Redesigning a minibinder against bacterial 6-carboxy-5,6,7,8-tetrahydropterin synthase

The target was a bacterial 6-carboxy-5,6,7,8-tetrahydropterin synthase, and the binder was a 77-residue minibinder.

Target sequence: MPQNPFICKKVSFEAGHRLPHHHSKCKNLHGHHYELEVMIGGPLSLDQQSSSYGMVADFHDLKHILKKHILEPWDHAFFVYEKDLELLNFLNSLPEHKTVVTPLPPTAEHLAQLAFNTLNQQMPQNWNLKIVRLYETPTCWAEVSNSLED
Starting design: RSYEDYAELLYDFIKKMGVSKEKQKKAKKKVEKLLKKKKKMSLEMFSIGLEMILFQIGGNEDNMEELRKILDKAENN

The predicted pose of the binder on its target:
Amino acid sequence: MPQNPFICKKVSFEAGHRLPHHHSKCKNLHGHHYELEVMIGGPLSLDQQSSSYGMVADFHDLKHILKKHILEPWDHAFFVYEKDLELLNFLNSLPEHKTVVTPLPPTAEHLAQLAFNTLNQQMPQNWNLKIVRLYETPTCWAEVSNSLED
Amino acid sequence: RSYEDYAELLYDFIKKMGVSKEKQKKAKKKVEKLLKKKKKMSLEMFSIGLEMILFQIGGNEDNMEELRKILDKAENN
């Protein structure tokens, strides 16, 4: 058998964050257009009675999972480091504000970790989540992969 | 410049963006709630609140950058 195939789904969203500790001021609050790539590995389903026969995973199901667990909570949200108390206190004073509090500074690396962990928990167990890649700009991205060596 | 002057800059900006009247009304409601707390925040923090409101009504990265430049110019007057 040849190598197992992969499928990839790309989604995008707008979100803001405060730059991490260096040179951080309120004026450095930035909005970004993020792109998230998610790669699911094989093998192909060989269950002829399944609607997913011949697929690694159904793109419609993957779209739904990404919409529910990434896009809905993250699109047009502000990512805030949990120890950035000044910003947290300010945001808590705002009515009806979408804030995502992060355990570490919300760098592209950490956001990619959070996305990977969330998706791995929410996907069917028979799916093999291989890579989550988060683009902060068209040329700058962070990646989390499923590696046996770690 | 006053907090209300900055609010008007946001209102003018979202009108120029062509967002629906419903979204403009939603933004105004959120700004009014923010203004109730103006004595507990700096103008700089208020400006961040305005940028967040722009995001909430559908602003994108380019909209955010353009508004920030407008607010920065008003701060330096």
């Amino acid at each position: 058998m040849p190598q197992n195939p992969f499928i990839c789904k790309k989604v995008s969203f707008e979100a803001g964050h405060r730059l991490p500790h260096h040179h951080s001021k309120c004026k450095n609050l930035h909005g970004h257009h993020y792109e998230l790539e998610v790669m699911i590995g094989g093998p192909l389903s060989l269950d002829q009675q399944s609607s997913s026969y011949g697929m690694v995973a159904d793109f419609h199901d993957l779209k739904h999972i990404l919409k529910k667990h990434i896009l809905e909570p993250w699109d047009h949200a502000f990512f805030v480091y949990e120890k950035d108390l000044e910003l947290l206190n300010f945001l808590n004073s705002l009515p009806e504000h979408k804030t995502v509090v992060t355990p570490l500074p919300p760098t592209a690396e950490h956001l990619a970790q959070l996305a990977f962990n969330t998706l791995n928990q929410q996907m069917p167990q028979n799916w093999n989540l291989k890579i989550v890649r988060l683009y902060e700009t068209p040329t700058c991205w962070a990646e989390v992969s499923n590696s046996l060596e770690d | 410049r006053s907090y209300e002057d900055y609010a008007e800059l946001l209102y003018d900006f979202i009108k120029k963006m062509g967002v629906s009247k419903e979204k403009q009304k939603k933004a105004k409601k959120k700004v009014e709630k923010l203004l109730k707390k103006k004595k507990k925040m700096s103008l700089e923090m208020f400006s961040i609140g305005l940028e967040m409101i722009l995001f909430q009504i559908g602003g994108n990265e380019d909209n955010m950058e353009e508004l920030r430049k407008i607010l920065d110019k008003a701060e330096n007057n």

All structures and changes in binding described here were computed by a model that judged predicted interfaces; none was measured.

Trial 1 introduced K33→Y (helix 2) and R68→F (helix 4) into the starting design. The pair was predicted to boost binding, and it became the template. The starting design had no reliable pose, so its contacts could not be compared. In the new model, Y33 hydrogen-bonded to the backbone of target S93 and lay against P95, while F68 sat against target C26 and K27. Aromatic rings probably suited these surfaces better than the original charges.

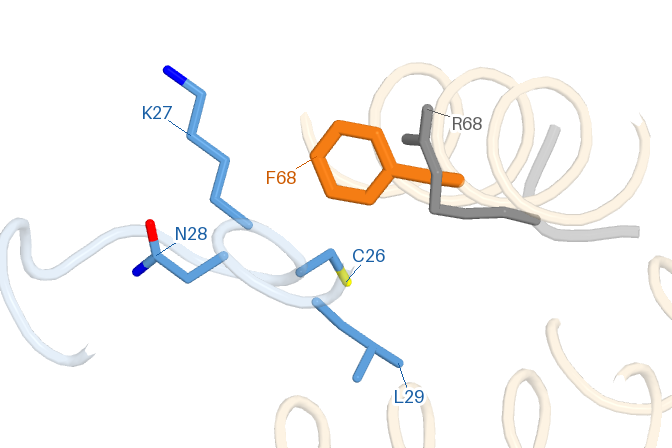
Close-up of R68→F near target C26, K27, N28 and L29, with the old side chain gray, the new one orange and the target blue. The close-ups each come from a single predicted structure, whose polar contacts are dashed; the text goes by what most predictions agree on, which may be fewer bonds.

Trial 2 combined K26→E, K30→R and K37→I in helix 2 with M52→Y in helix 3. Together they were predicted to boost binding, and all four were carried forward. M52 had touched only target F78; Y52 also reached L29, L91, L94 and H97 and hydrogen-bonded to the backbone of K98. R30 formed a salt bridge with target E96, whereas E26 found no steady partner and I37 only grazed S93. The larger aromatic side chain at 52 may have helped, but the four mutations were not separated.

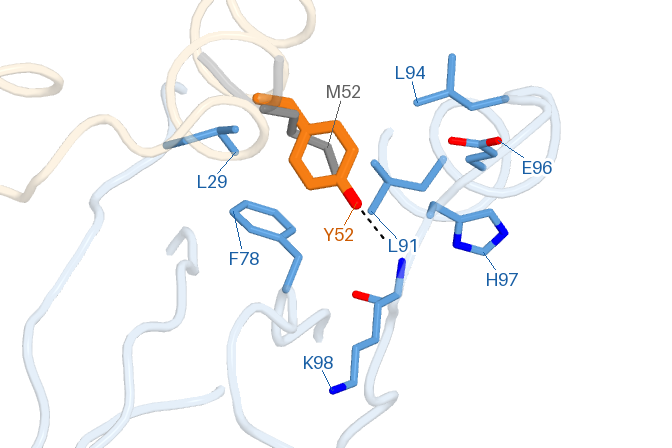
Close-up of M52→Y with target L29, F78, L91, L94, E96, H97 and K98.

Trial 3 tested L34→Q (helix 2), S42→I (a loop), F55→I (helix 3) and E61→L (helix 4). This set was predicted to diminish binding greatly, and the template stayed as it was. In the template, L34 touched target F90, F55 lay against A15 and H76, and E61 hydrogen-bonded to H32; S42 had no steady contact. The variant had no dependable pose. Losing the polar group at 61 and the ring at 55 may both have hurt.

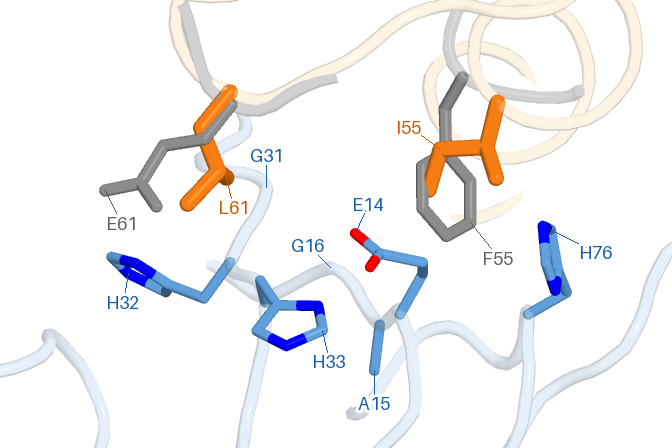
Close-up of F55→I and E61→L, the variant laid onto the earlier design's pose, with target E14, A15, G16, G31, H32, H33 and H76.

Trial 4 brought M45→A (helix 3) together with E61→S, E65→Q and F68→H (helix 4). Binding was predicted to diminish, so the template was kept. A45 still touched target F90 but lost E86, as expected of a shorter side chain. S61 gained hydrogen bonds to E14 and the backbone of H33, and H68 gained them to the backbone of C26 and K27. Q65 lost a slight contact with H30. The binder also shifted, breaking E44's salt bridge with K27, so the contacts do not show which change mattered.

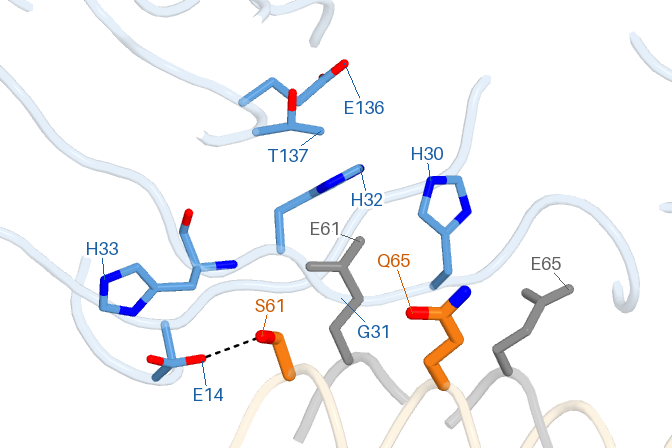
Close-up of E61→S and E65→Q with target E14, H30, G31, H32, H33, E136 and T137.

Trial 5 changed R30→N and Y33→M in helix 2, and I48→T and F55→Q in helix 3. The model predicted a large loss of binding, and the template was retained. At stake were R30's salt bridge with target E96, Y33's contacts with S93, L94 and P95, I48's contact with L29, and F55's with A15 and H76. No trustworthy pose remained. The loss of arginine's charge is one plausible contributor among four.

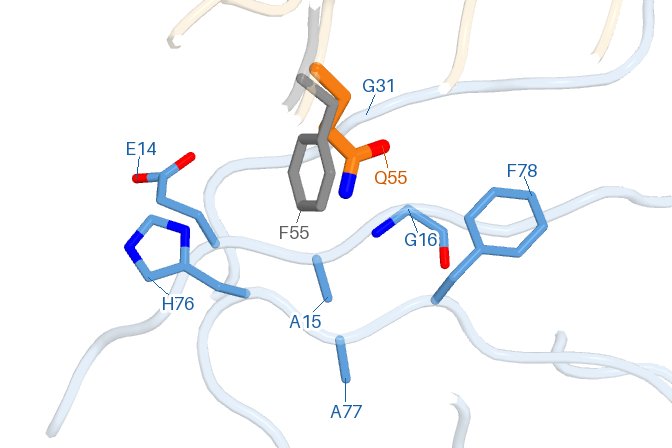
Close-up of F55→Q with target E14, A15, G16, G31, H76, A77 and F78.

Trial 6 paired E51→N (helix 3) with E61→K (helix 4). It was predicted to diminish binding, leaving the template unchanged. N51 exchanged a contact with target N28 for one with L29. K61 stayed against G31 and H32 but lost the hydrogen bond to H32, perhaps because its charge was reversed. Contacts from E44 to K27 and from Y52 to L29 also disappeared.

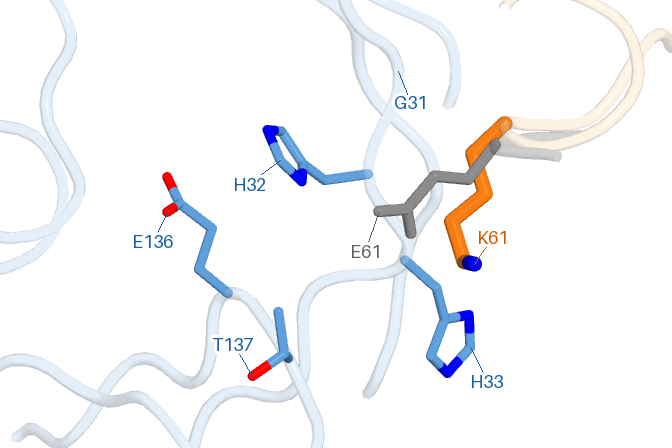
Close-up of E61→K with target G31, H32, H33, E136 and T137.

Trial 7 made G49→P, E51→F and F55→M in helix 3, and N76→H in helix 4. Binding was predicted to diminish greatly, and none of the four was kept. G49 had only brushed target F90, E51 had touched N28, F55 had lain against A15 and H76, and N76 had no steady partner. The variant gave no dependable pose. Proline often disrupts helices, which may have contributed.

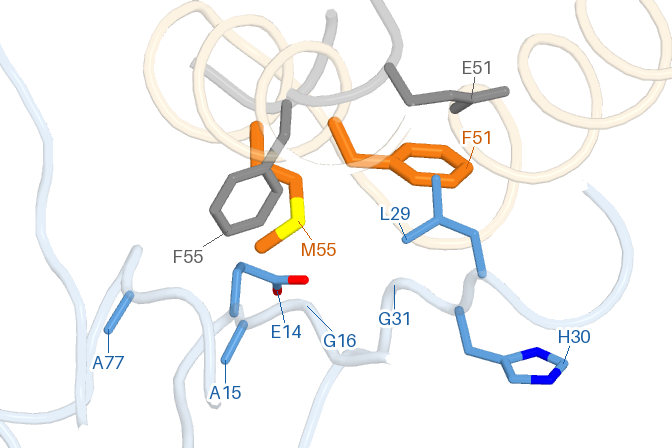
Close-up of F55→M and E51→F with target E14, A15, G16, L29, H30, G31 and A77.

Trial 8 altered R30→F in helix 2 and E51→R, Y52→F and F55→L in helix 3. The set was predicted to diminish binding greatly; the template stood. It removed R30's charge opposite target E96, E51's contact with N28, Y52's hydroxyl, which had bonded to the backbone of K98, and F55's ring beside A15 and H76. Again no clear pose emerged, so the damage cannot be divided among them, though losing the charge pair with E96 was probably unfavorable.

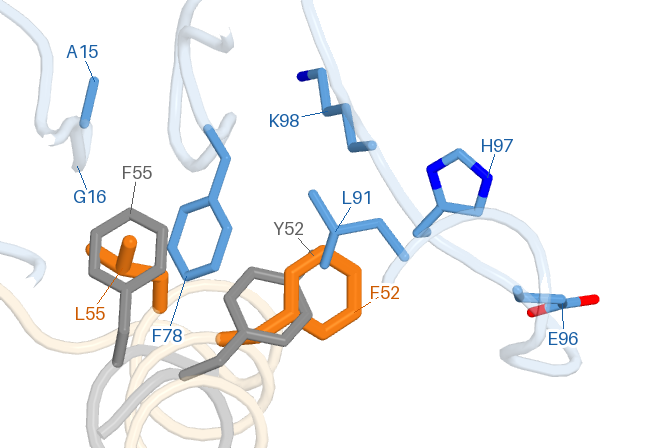
Close-up of Y52→F and F55→L with target A15, G16, F78, L91, E96, H97 and K98.

Trial 9 joined E44→W (helix 3) to E65→H (helix 4). Binding was predicted to diminish, and the template did not change. E44 had formed a salt bridge with target K27; W44 only skimmed R18 and N28, and H65 lost its light contact with H30. Uncharged tryptophan could not replace the attraction to lysine, a likely part of the loss.

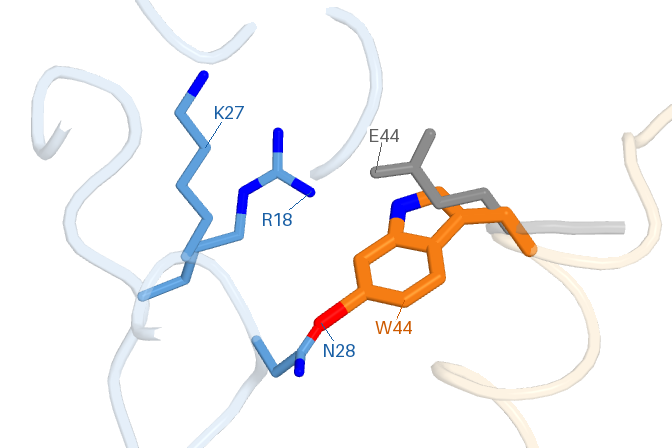
Close-up of E44→W with target R18, K27 and N28.

Trial 10 combined R30→H (helix 2), I48→M and E51→D (helix 3), and E61→Q (helix 4). Together these were predicted to diminish binding, so they were set aside. M48 added contacts with target R18 and N28, but H30 only grazed P95 and E96, D51 only grazed N28 and L29, and Q61 kept G31 while losing H32. The shorter D51 may simply have reached less far.

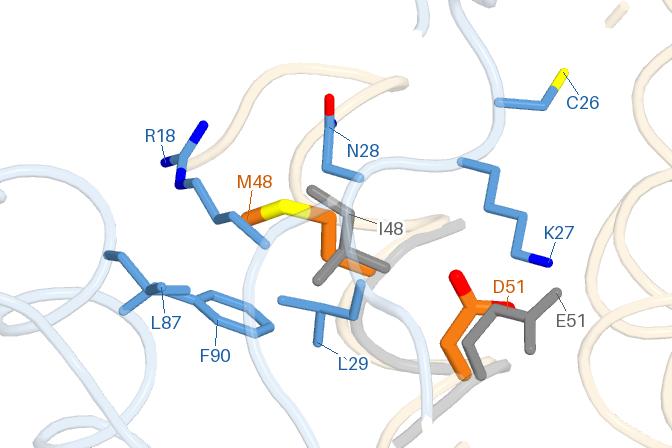
Close-up of I48→M and E51→D with target R18, C26, K27, N28, L29, L87 and F90.

Trial 11 introduced K29→R and Y33→N (helix 2), M41→I (a loop) and M45→R (helix 3). It was predicted to diminish binding, and the template remained. Y33 had engaged target S93, L94 and P95; M41 and M45 had both touched F90, and M45 also E86. K29 had no steady partner. The variant's pose was unreliable, but swapping the ring at 33 for a small polar group was probably unhelpful.

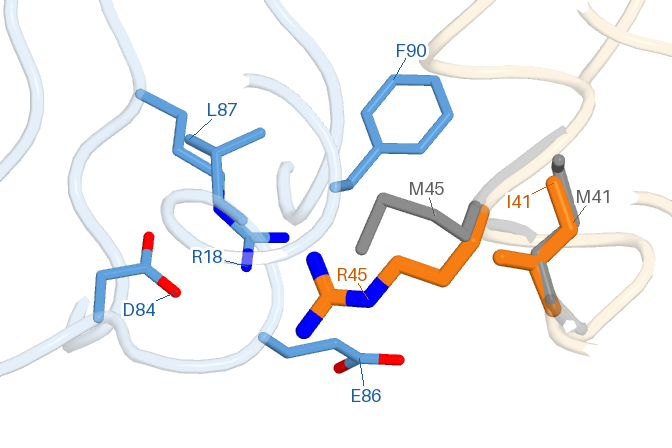
Close-up of M45→R and M41→I, the variant laid onto the earlier design's pose, with target R18, D84, E86, L87 and F90.

Trial 12 tried S47→G (helix 3) and M64→H (helix 4). The pair was predicted to leave binding about the same, and the template was kept. Residue 47 had no steady contact either way, while H64 met target L29 more lightly than M64 had. E44 lost its contacts with K27 and F55 gained one with G16; these changes may have offset each other.

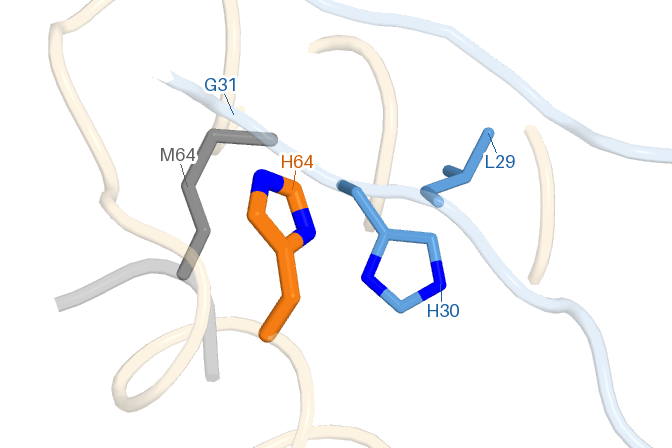
Close-up of M64→H with target L29, H30 and G31.

Trial 13 replaced two tyrosines, Y33→F (helix 2) and Y52→F (helix 3). Binding was predicted to diminish, and both tyrosines stayed. F33 still touched target L94 and P95, and F52 still touched F78, L91, L94 and H97. What vanished were the hydrogen bonds to the backbones of S93 and K98, along with Y52's contact with L29 and E44's salt bridge with K27. The missing hydroxyls are a likely cause.

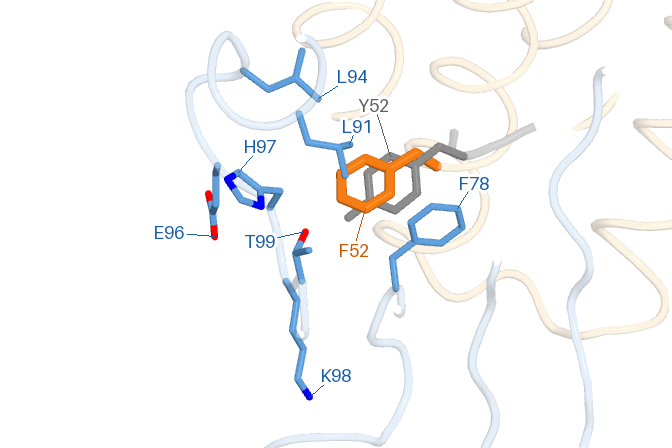
Close-up of Y52→F with target F78, L91, L94, E96, H97, K98 and T99.

Trial 14 put L34→H in helix 2 and F55→D in helix 3. It was predicted to diminish binding greatly, and the template was unchanged. L34 had touched target F90, and F55 had lain against A15 and H76; afterwards no dependable pose was found. A charged aspartate was probably a poor substitute for a ring beside A15.

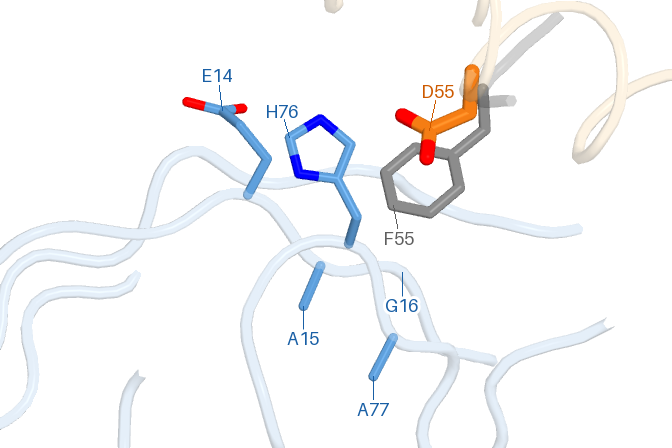
Close-up of F55→D, the variant laid onto the earlier design's pose, with target E14, A15, G16, H76 and A77.

Trial 15 coupled I48→F (helix 3) with E65→Q (helix 4). The pair was predicted to boost binding greatly and became the new template. I48 had touched only target L29; F48 also reached R18, F78, L87 and F90, as a larger ring plausibly could. Q65 lost its slight contact with H30, while E61 moved its hydrogen bonding from H32 to H30 and the backbone of G31. The two mutations were not tested apart.

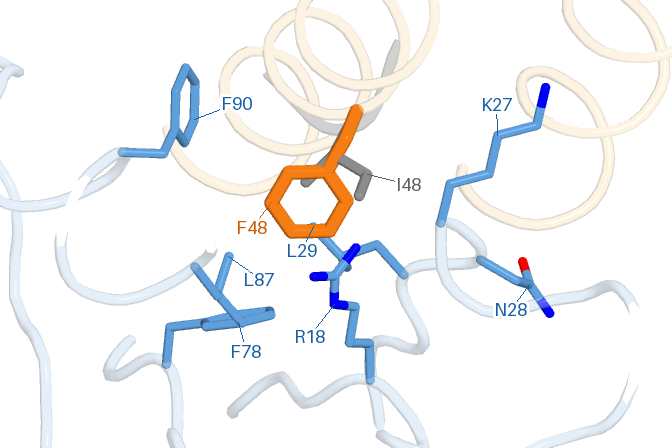
Close-up of I48→F with target R18, K27, N28, L29, F78, L87 and F90.

Trial 16 added K29→R (helix 2) and N63→E, M64→I and E75→Y (helix 4). Together they were predicted to boost binding, and all were carried forward. R29 formed a salt bridge with target E96, a natural pairing of opposite charges. I64 kept M64's contact with L29, E63 touched nothing steadily, and Y75 exchanged a salt bridge with K27 for a contact with K25. Q65 also gained hydrogen bonds to N28 and the backbone of L29.

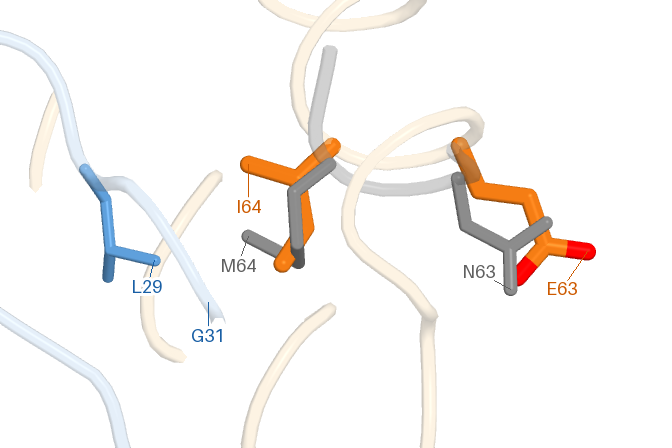
Close-up of M64→I and N63→E with target L29 and G31.

The design from trial 16 was the best overall, with binding predicted to be far better than that of the starting design.

Final design: RSYEDYAELLYDFIKKMGVSKEKQKEAKRRVEYLLKIKKKMSLEMFSFGLEYILFQIGGNEDEIQELFKILDKAYNN

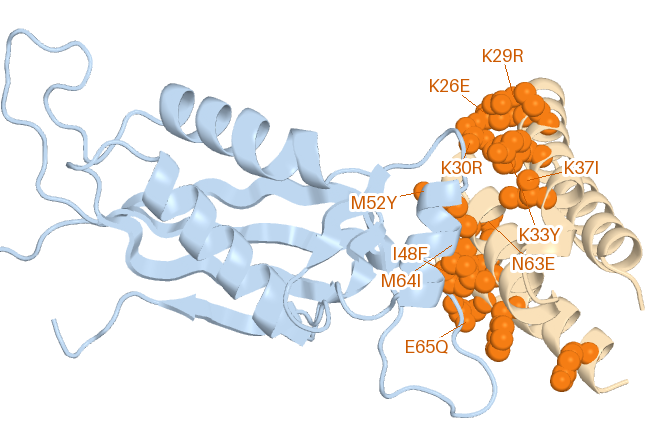
The whole final complex, with the target pale blue, the binder pale orange and the side chains that differ from the start shown as orange spheres.

For this target, the predictions favor a broad apolar core in helix 3, flanked by charged and polar contacts. Position 48 seems to want a large aromatic side chain against target L29, F78, L87 and F90. Position 55 should probably stay phenylalanine beside A15 and H76: isoleucine, glutamine, methionine, leucine and aspartate all appeared in sets that fared far worse, though never alone. Tyrosine is favored at 33 and 52, where the ring supplies contacts and the hydroxyl can add a hydrogen bond, although the final model no longer shows the one from Y52. Leucine at 34 and methionine at 41 and 45 suit the surface around F90.

Arginine at 29 and 30 suits target E96, and glutamate at 61 suits the polar stretch at H30 and G31. Glutamate at 51, which reaches N28 and L29, is also best kept. Position 64 seems more tolerant, provided L29 stays covered. The main things to avoid are polar or charged replacements in the apolar core, loss of positive charge opposite E96, and proline within helix 3. Because most mutations were tried in groups, these remain predicted preferences rather than proven effects of single residues.